# A nanobody against tRNA (guanine-N(7)-)-methyltransferase

The starting design is a nanobody that sits across several helices and adjoining loops of its target, tRNA (guanine-N(7)-)-methyltransferase.

Target sequence: MTDTQKSPFDPNPPRRNFYGRRQGKTLRRSQKGYLSEDLGELRPKGISIEENPERRAIDPVSIFGDDRPIWLEVGFGGGEHMVHMAATYPEIGILGCEPFINGVAMLLGKIRAAGVSNVSVYPGDARDVMDVMPDNSISRAFLMYPDPWPKARHHRRRFVTPEHLLPLARVMRPGAEFRVATDIPDYVRQTLEEVPLAGFDLVREGPEPWEDWISTRYEQKALREGRAPHYVTFRRQG

Starting nanobody: DVQLQESGGGLVQAGGSLRLSCAASGSLLSMFIVGWWRQAPGKEREFVARILSSGSTYLADSVKGRFTISIDSAENTLALQMNRLKPEDTAVYYCFAIDDQVYWGQGTQVTVSS

Co-folded model of the target and the binder:
């Protein structure tokens, strides 16, 4: 029985599919400059499979150079929320993940303009980060307007599935908040079903955002089109 | 598209004060972050100050205690009050604003003579 478990080291780990968009329209010259000049200084080391093929745990102190609390934003998009959190909480390290390179470039422009220094930017899948972050190393997480995947056969692509939520719970400290915002009713349903099964307690949910929330361009469009944002707070058990 | 226009620059002696203003064609209160950068001749741009829509402010260490940033919501202007100016404060000062995009002004010259 016990001999059926895999070795802790797997030299050929299974590949993960990322179904979301990786690049959109042609980048402006300034955006290309941000990617070539700014990203290297802000990118956390040892995250990608190329840099860390053995998926060894990294030391979280290496991300910001000290033991500050780290908050994770999954899918930061154009970076409005991420830069707002960084500017609001200069004492916190904000680590963001986004495979959509146009979004990464937009965030880099905002980081440069806002003058925030407490940010780390991974231009890839959040699971790459969660694989190598130690247990209980993340003090708060955000999932803001994630890709909705509305067709039932695509719901397995949503972030609120065991494949993403179990690693998230592992890296988050007990008592840490996980915040979700979405305007898609079926995404709300799946969030309320799946997140508690992955080791979180529901704290609150409803139409009222957090006190430190900003209404992004996406949210303003949703409101104009009659879609109601829903805001959910979970707390990591234990 | 938001247009930003700085004013209030000029020549001042060390120890003096200046107040810069930045007028915006769109509502500054709808911006997530507004603030100021500066660029001295031959140097990289340097962050000066920012203010969030909440009213929370952050100033660079080099100007903390001497500069104050504020928004006048009635006039829809961003202000930078600069006191106890030093020659090293000499620069072109640029205002910026951030919503889903980043907007920059064209700059105003501040010269502090010793």
């Amino acid at each position: 029985m016990t001999d059926t478990q895999k070795s802790p080291f797997d030299p050929n780990p299974p590949r993960r599919n990322f179904y979301g968009r990786r690049q959109g329209k042609t980048l402006r010259r300034s955006q290309k400059g941000y990617l070539s000049e700014d990203l290297g200084e802000l990118r956390p080391k040892g995250i990608s499979i190329e840099e860390n093929p053995e998926r060894r745990a990294i030391d979280p102190v290496s991300i910001f150079g000290d033991d500050r609390p780290i908050w994770l934003e999954v899918g930061f998009g154009g970076g409005e929320h991420m830069v707002h959190m960084a500017a609001t909480y200069p004492e916190i390290g904000i680590l963001g993940c986004e495979p959509f390179i146009n979004g990464v470039a937009m965030l880099l422009g905002k980081i440069r303009a806002a003058g925030v220094s407490n940010v780390s930017v991974y231009p890839g899948d959040a699971r790459d980060v969660m694989d190598v972050m130690p247990d209980n190393s993340i003090s708060r997480a955000f999932l803001m307007y994630p890709d909705p995947w509305p067709k039932a056969r695509h719901h397995r692509r949503r972030f609120v599935t065991p494949e993403h939520l179990l690693p998230l719970a592992r890296v988050m400290r007990p008592g840490a908040e996980f915040r979700v915002a979405t305007d898609i009713p079926d995404y709300v349903r799946q969030t309320l079903e799946e997140v508690p099964l992955a080791g979180f307690d529901l704290v609150r949910e409803g139409p009222e955002p957090w006190e430190d929330w900003i209404s992004t361009r996406y949210e303003q469009k949703a409101l104009r089109e009659g879609r109601a944002p829903h805001y959910v707070t979970f707390r990591r058990q234990g | 598209d938001v247009q930003l226009q700085e004013s209030g620059g000029g020549l001042v002696q060390a120890g003096g004060s200046l107040r810069l203003s930045c007028a915006a064609s769109g509502s500054l209160l709808s911006m997530f972050i507004v603030g100021w950068w500066r660029q001295a001749p031959g140097k990289e741009r340097e962050f000066v100050a920012r203010i969030l829509s909440s009213g929370s402010t952050y100033l660079a260490d080099s100007v903390k205690g001497r500069f104050t940033i504020s928004i006048d919501s009635a006039e829809n202007t961003l202000a930078l009050q600069m006191n106890r100016l030093k020659p090293e404060d000499t620069a072109v000062y640029y205002c910026f604003a951030i919503d889903d995009q980043v907007y920059w002004g064209q700059g105003t010259q501040v010269t502090v003579s010793s």

Nothing here is measured experimentally; structures and binding effects alike are computational predictions. Numbering runs sequentially along each chain, without an antibody numbering scheme.

The binder gathers hydrophobic side chains around target A113 and A114: W37, F47 and W104 from the framework, and F96, I98 and V102 from CDR3. In CDR2, R50 hydrogen-bonds to the backbone of target A114 and G115, while L52 rests on target A87 and T88. Binder F32 lies against target E80 and I214, and binder D100 forms a salt bridge with target R217.

## 1. F96L

The first change, F96L in CDR3, is predicted to be strongly deleterious. The phenylalanine covers target A113 and A114, and with leucine the binder can no longer be placed reliably. Alanines offer little protruding surface, so a broad ring probably reaches them where a smaller side chain cannot. F96 stays.

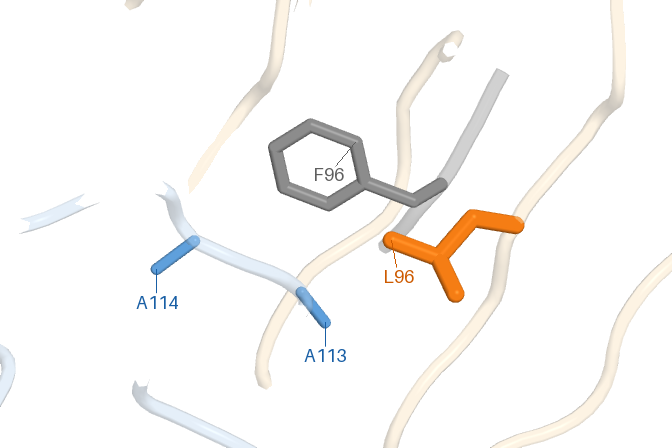
F96L beside target A113 and A114, with the old side chain gray, the new one orange and target residues blue. Dashes in these pictures mark polar contacts in a single prediction; the text goes by what most predictions agree on, which may be fewer bonds.

## 2. I33Y

With I33Y in CDR1, predicted affinity decreases sharply. The isoleucine only grazes target V83, A87 and A114, and the tyrosine variant has no dependable binding orientation. Light contact need not mean spare room: a large ring with a polar tip may simply not fit against this nonpolar patch. The change is dropped.

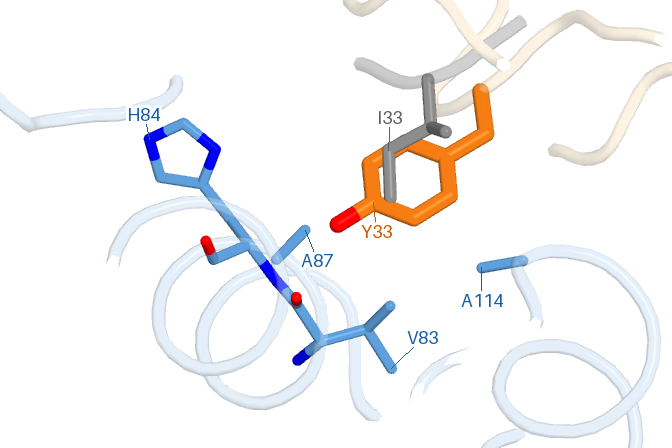
I33Y with target V83, H84, A87 and A114.

## 3. F32N/D100G/V102I

The combination F32N/D100G/V102I, spanning CDR1 and CDR3, brings a large predicted loss. Beforehand, binder F32 meets target E80 and I214, D100 pairs with target R217 and makes a backbone hydrogen bond to target K110, and V102 touches target K110 and A113. Afterward the pose is uncertain. Losing a ring, losing a charge, loosening the loop or adding bulk could each contribute, and this step cannot separate them. The starting design remains the best design so far.

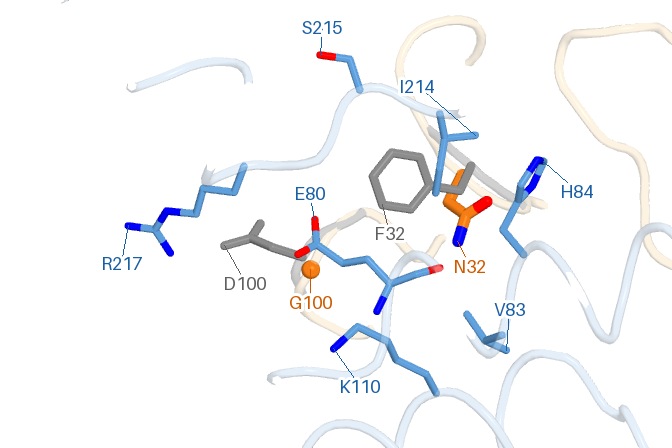
F32N and D100G, with the variant laid onto the earlier pose, near target E80, H84, K110, I214 and R217.

## 4. V34S

V34S, at the end of CDR1, is predicted to be beneficial. Neither valine nor serine keeps a contact with the target, but the neighboring binder residue I33 now settles against target A114. The effect therefore looks indirect, perhaps because the smaller side chain lets the loop sit differently. S34 is carried forward.

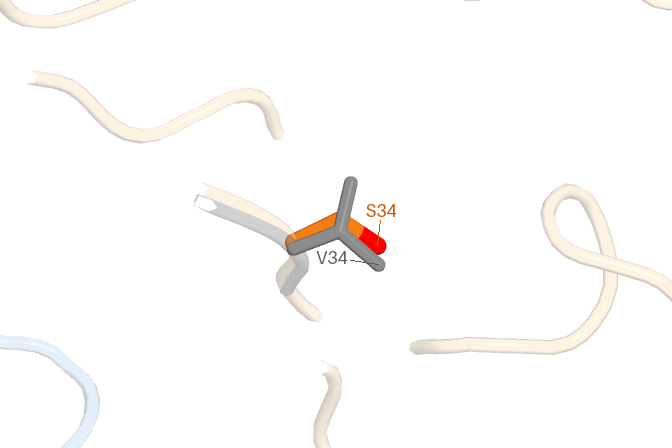
V34S, with no target residue close enough to be drawn.

## 5. I98K

The I98K variant is predicted to bind far worse than the best design so far. This CDR3 isoleucine lies against target K110, A113 and A114, and its replacement leaves no well-defined complex. Lysine would put a positive charge on a nonpolar patch beside another lysine, a likely reason for the loss. I98 is retained.

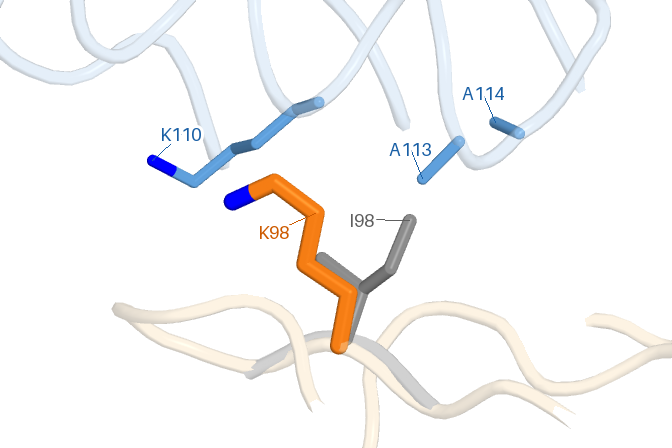
I98K, with the variant laid onto the earlier pose, beside target K110, A113 and A114.

## 6. D99N

Predicted affinity increases with D99N in CDR3. Aspartate and asparagine both just brush target E80 and K110, while binder I33 gains a contact with target A87. The amide keeps roughly the same shape without the negative charge, which may ease repulsion from target E80. N99 joins S34 in the best design so far.

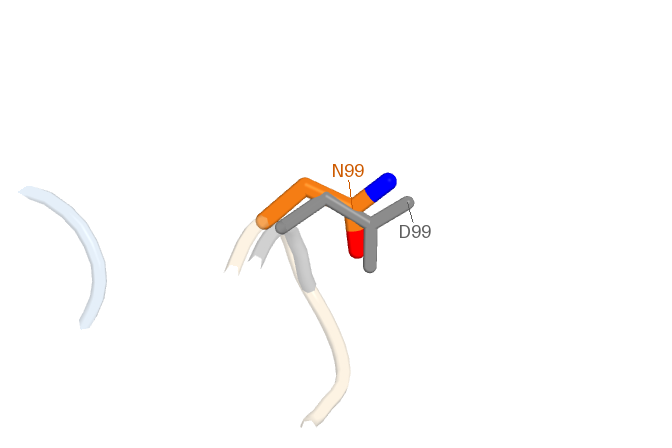
D99N, with no target residue near enough to appear.

## 7. R50S

A large predicted loss follows R50S in CDR2. Arginine lies along target A87 and hydrogen-bonds to the backbone of target A114 and G115; with serine, the binder finds no convincing placement. Serine is presumably too short to span these two stretches of the target, even though it can donate a hydrogen bond. The arginine stays.

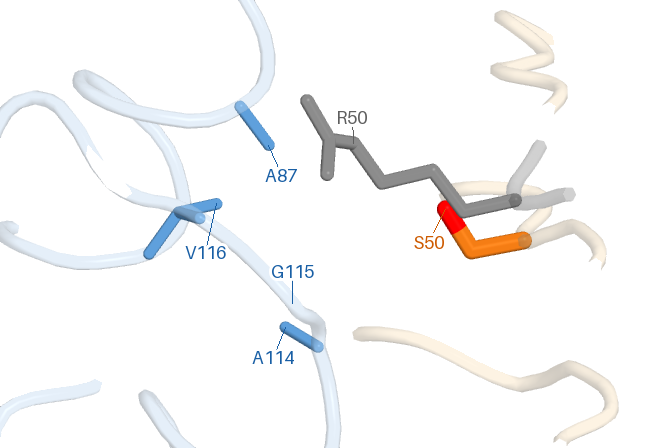
R50S with target A87, A114, G115 and V116.

## 8. F96I

F96I in CDR3 is predicted to be deleterious. Where phenylalanine covers both target A113 and A114, isoleucine makes only glancing contact with A113. Together with the leucine result, this suggests that hydrophobicity alone is insufficient and that the ring's reach or flat face matters. F96 is kept.

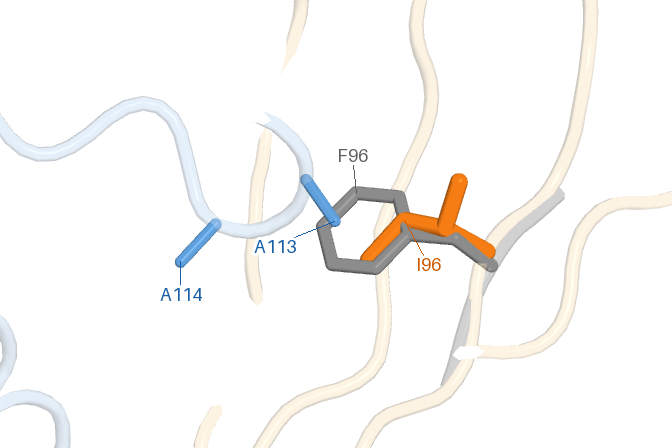
F96I beside target A113 and A114.

## 9. L29D/F32I/S53R

Changing CDR1 and CDR2 together with L29D/F32I/S53R gives a predicted gain. Binder I32 keeps the old contacts with target E80 and I214 and adds target H84. Binder R53 reaches target I214, where serine had no lasting contact, plausibly using its long aliphatic stem. Position 29 stays off the interface, and binder I33 loses its contact with target A114.

Broader coverage around target H84 and I214 could explain the gain, but no single change can be credited. All three are carried forward.

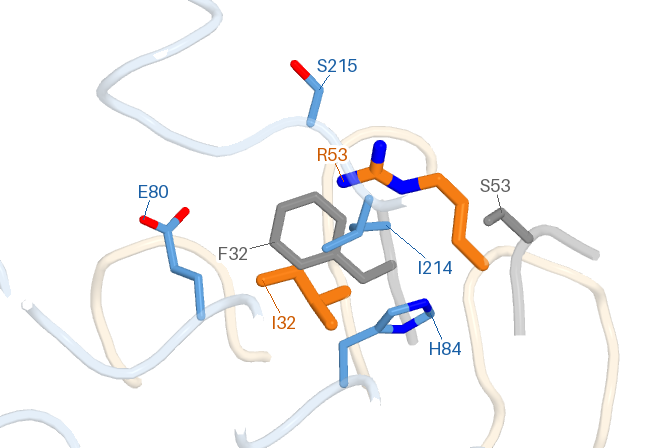
F32I and S53R with target E80, H84, I214 and S215.

## 10. I98W

I98W in CDR3 is predicted to be highly deleterious. Isoleucine fits against target K110, A113 and A114, whereas the tryptophan variant adopts a different pose. There, W98 contacts target D183, P185, V188, P229 and H230 and hydrogen-bonds to the backbone of target A228. These contacts belong to another site and do not signal improvement; the indole is probably too bulky for the original one. The change is discarded.

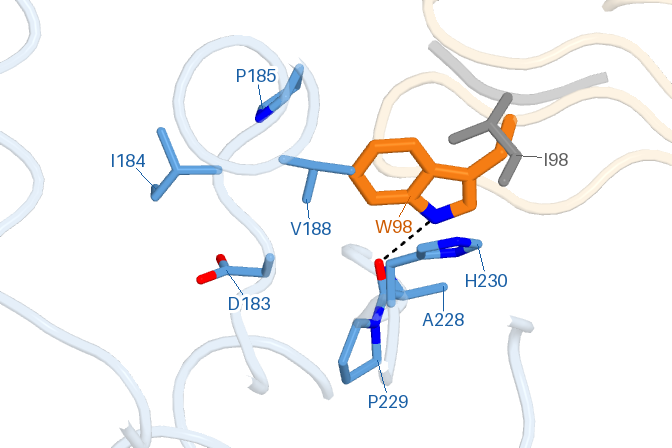
I98W, with the old binder laid onto the new pose, near target D183, P185, V188, A228, P229 and H230.

## 11. Y103P

With Y103P at the end of CDR3, the nanobody is predicted to bind worse. Tyrosine skims target T4, and proline makes no persistent contact. In the framework, F47 gains contact with target A114, but W37 and Q39 lose the contacts they have by now with target F9, and W37 also leaves target G115. Proline restricts the backbone and removes its amide hydrogen, which may distort the segment between binder V102 and W104. Y103 remains.

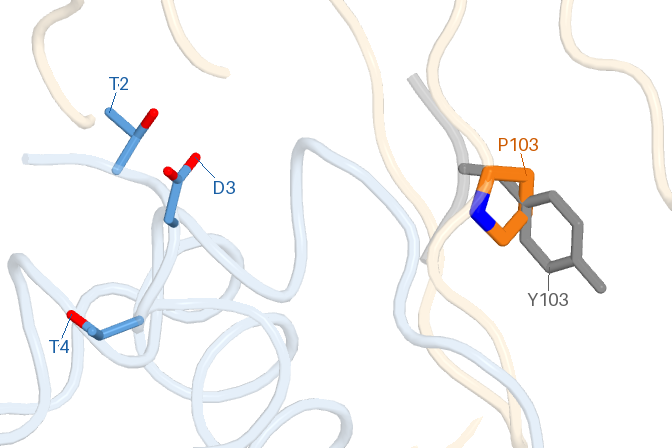
Y103P near target T2, D3 and T4.

## 12. N99S

N99S in CDR3 is predicted to be roughly neutral. Serine, like asparagine, only grazes target E80 and K110, consistent with the idea that removing the charge is what matters here. Binder W37, Q39 and R45 all lose contact with target F9 at no evident cost, which cautions against blaming that residue for the previous step's loss. The best design so far keeps N99.

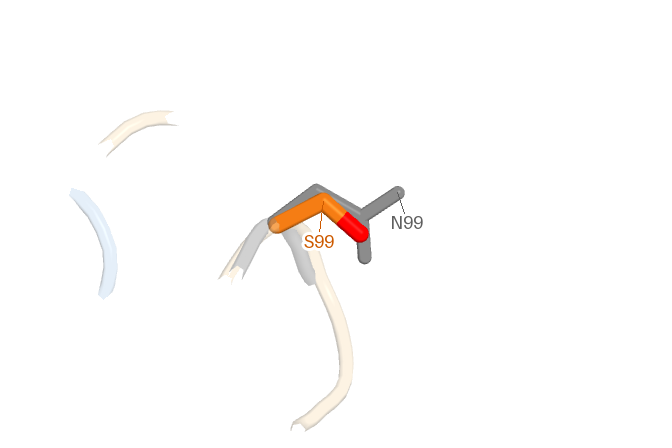
N99S, with no target residue close enough to be shown.

## 13. V102F

Predicted affinity decreases steeply with V102F in CDR3. Valine nestles against target K110 and A113, while the phenylalanine variant cannot be positioned with confidence. The target helix probably passes too close to leave room for a ring. V102 is retained.

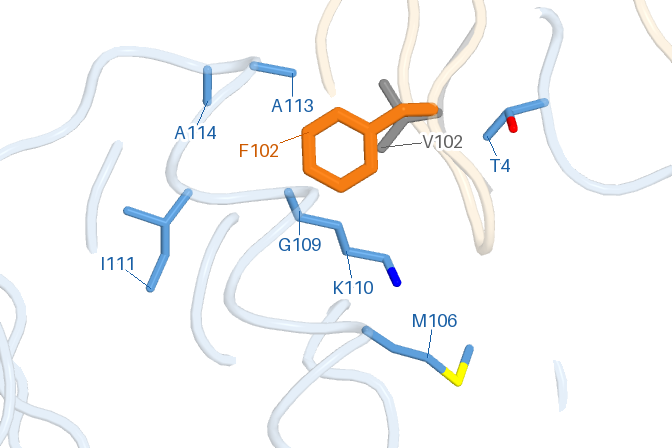
V102F, with the variant laid onto the earlier pose, near target M106, G109, K110, A113 and A114.

## 14. R50N/D100Y/Q101Y

The CDR2 and CDR3 changes R50N/D100Y/Q101Y produce a predicted loss. N50 keeps a hydrogen bond to the backbone of target A114 but gives up arginine's contacts with target G115 and A87. Y100 preserves the contacts with target E80, R217 and K110 and adds target M106. Q101 only brushes target D3, T4 and K110, whereas Y101 leans on target M106 and hydrogen-bonds to target R217.

Elsewhere, binder Y58 gains hydrogen bonds to the backbone of target A87 and T88 and touches target P90. Binder W37 and Q39 leave target F9, and W37 also leaves target G115. Given R50S, shortening residue 50 is a plausible cause of the loss, though the tyrosines are not tested separately. None of the three is kept.

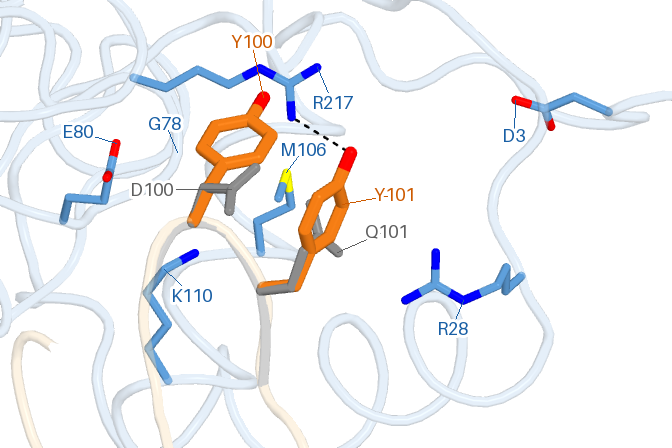
D100Y and Q101Y with target residues including E80, M106, K110 and R217.

## The resulting design

The overall best is the design from step 9, carrying L29D/F32I/V34S/S53R/D99N. It is predicted to bind far better than the start, and its interface is modelled with confidence.

Final nanobody: DVQLQESGGGLVQAGGSLRLSCAASGSLDSMIISGWWRQAPGKEREFVARILRSGSTYLADSVKGRFTISIDSAENTLALQMNRLKPEDTAVYYCFAINDQVYWGQGTQVTVSS

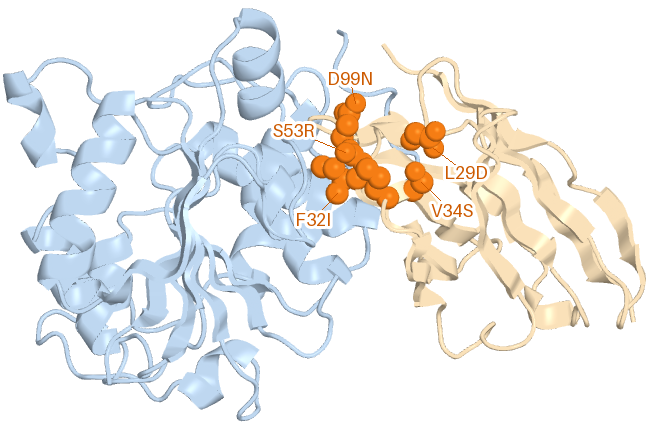
The whole final complex, with the target pale blue, the binder pale orange and side chains that differ from the start as orange spheres.

## What this target wants from a binder

The predictions favor a closely fitted hydrophobic surface around target K110, A113 and A114: an aromatic ring at binder position 96 and modest branched side chains at 98 and 102, flanked by framework W37 and W104. They also favor a long hydrogen-bond donor at 50, where arginine reaches the backbone of target A114 and G115. Binder L52 and D100 extend the interface toward target T88 and R217 respectively, though neither is varied alone.

The predicted gains lie around this core: serine at binder position 34, an uncharged polar residue at 99, and I32 and R53 beside target I214, introduced together with D29. The predictions disfavor smaller aliphatic residues at 96, lysine at 98, large rings at 33, 98 or 102, a short side chain at 50, and proline at 103. New contacts alone are a poor guide, since the favored designs add them while leaving the core side chains in place.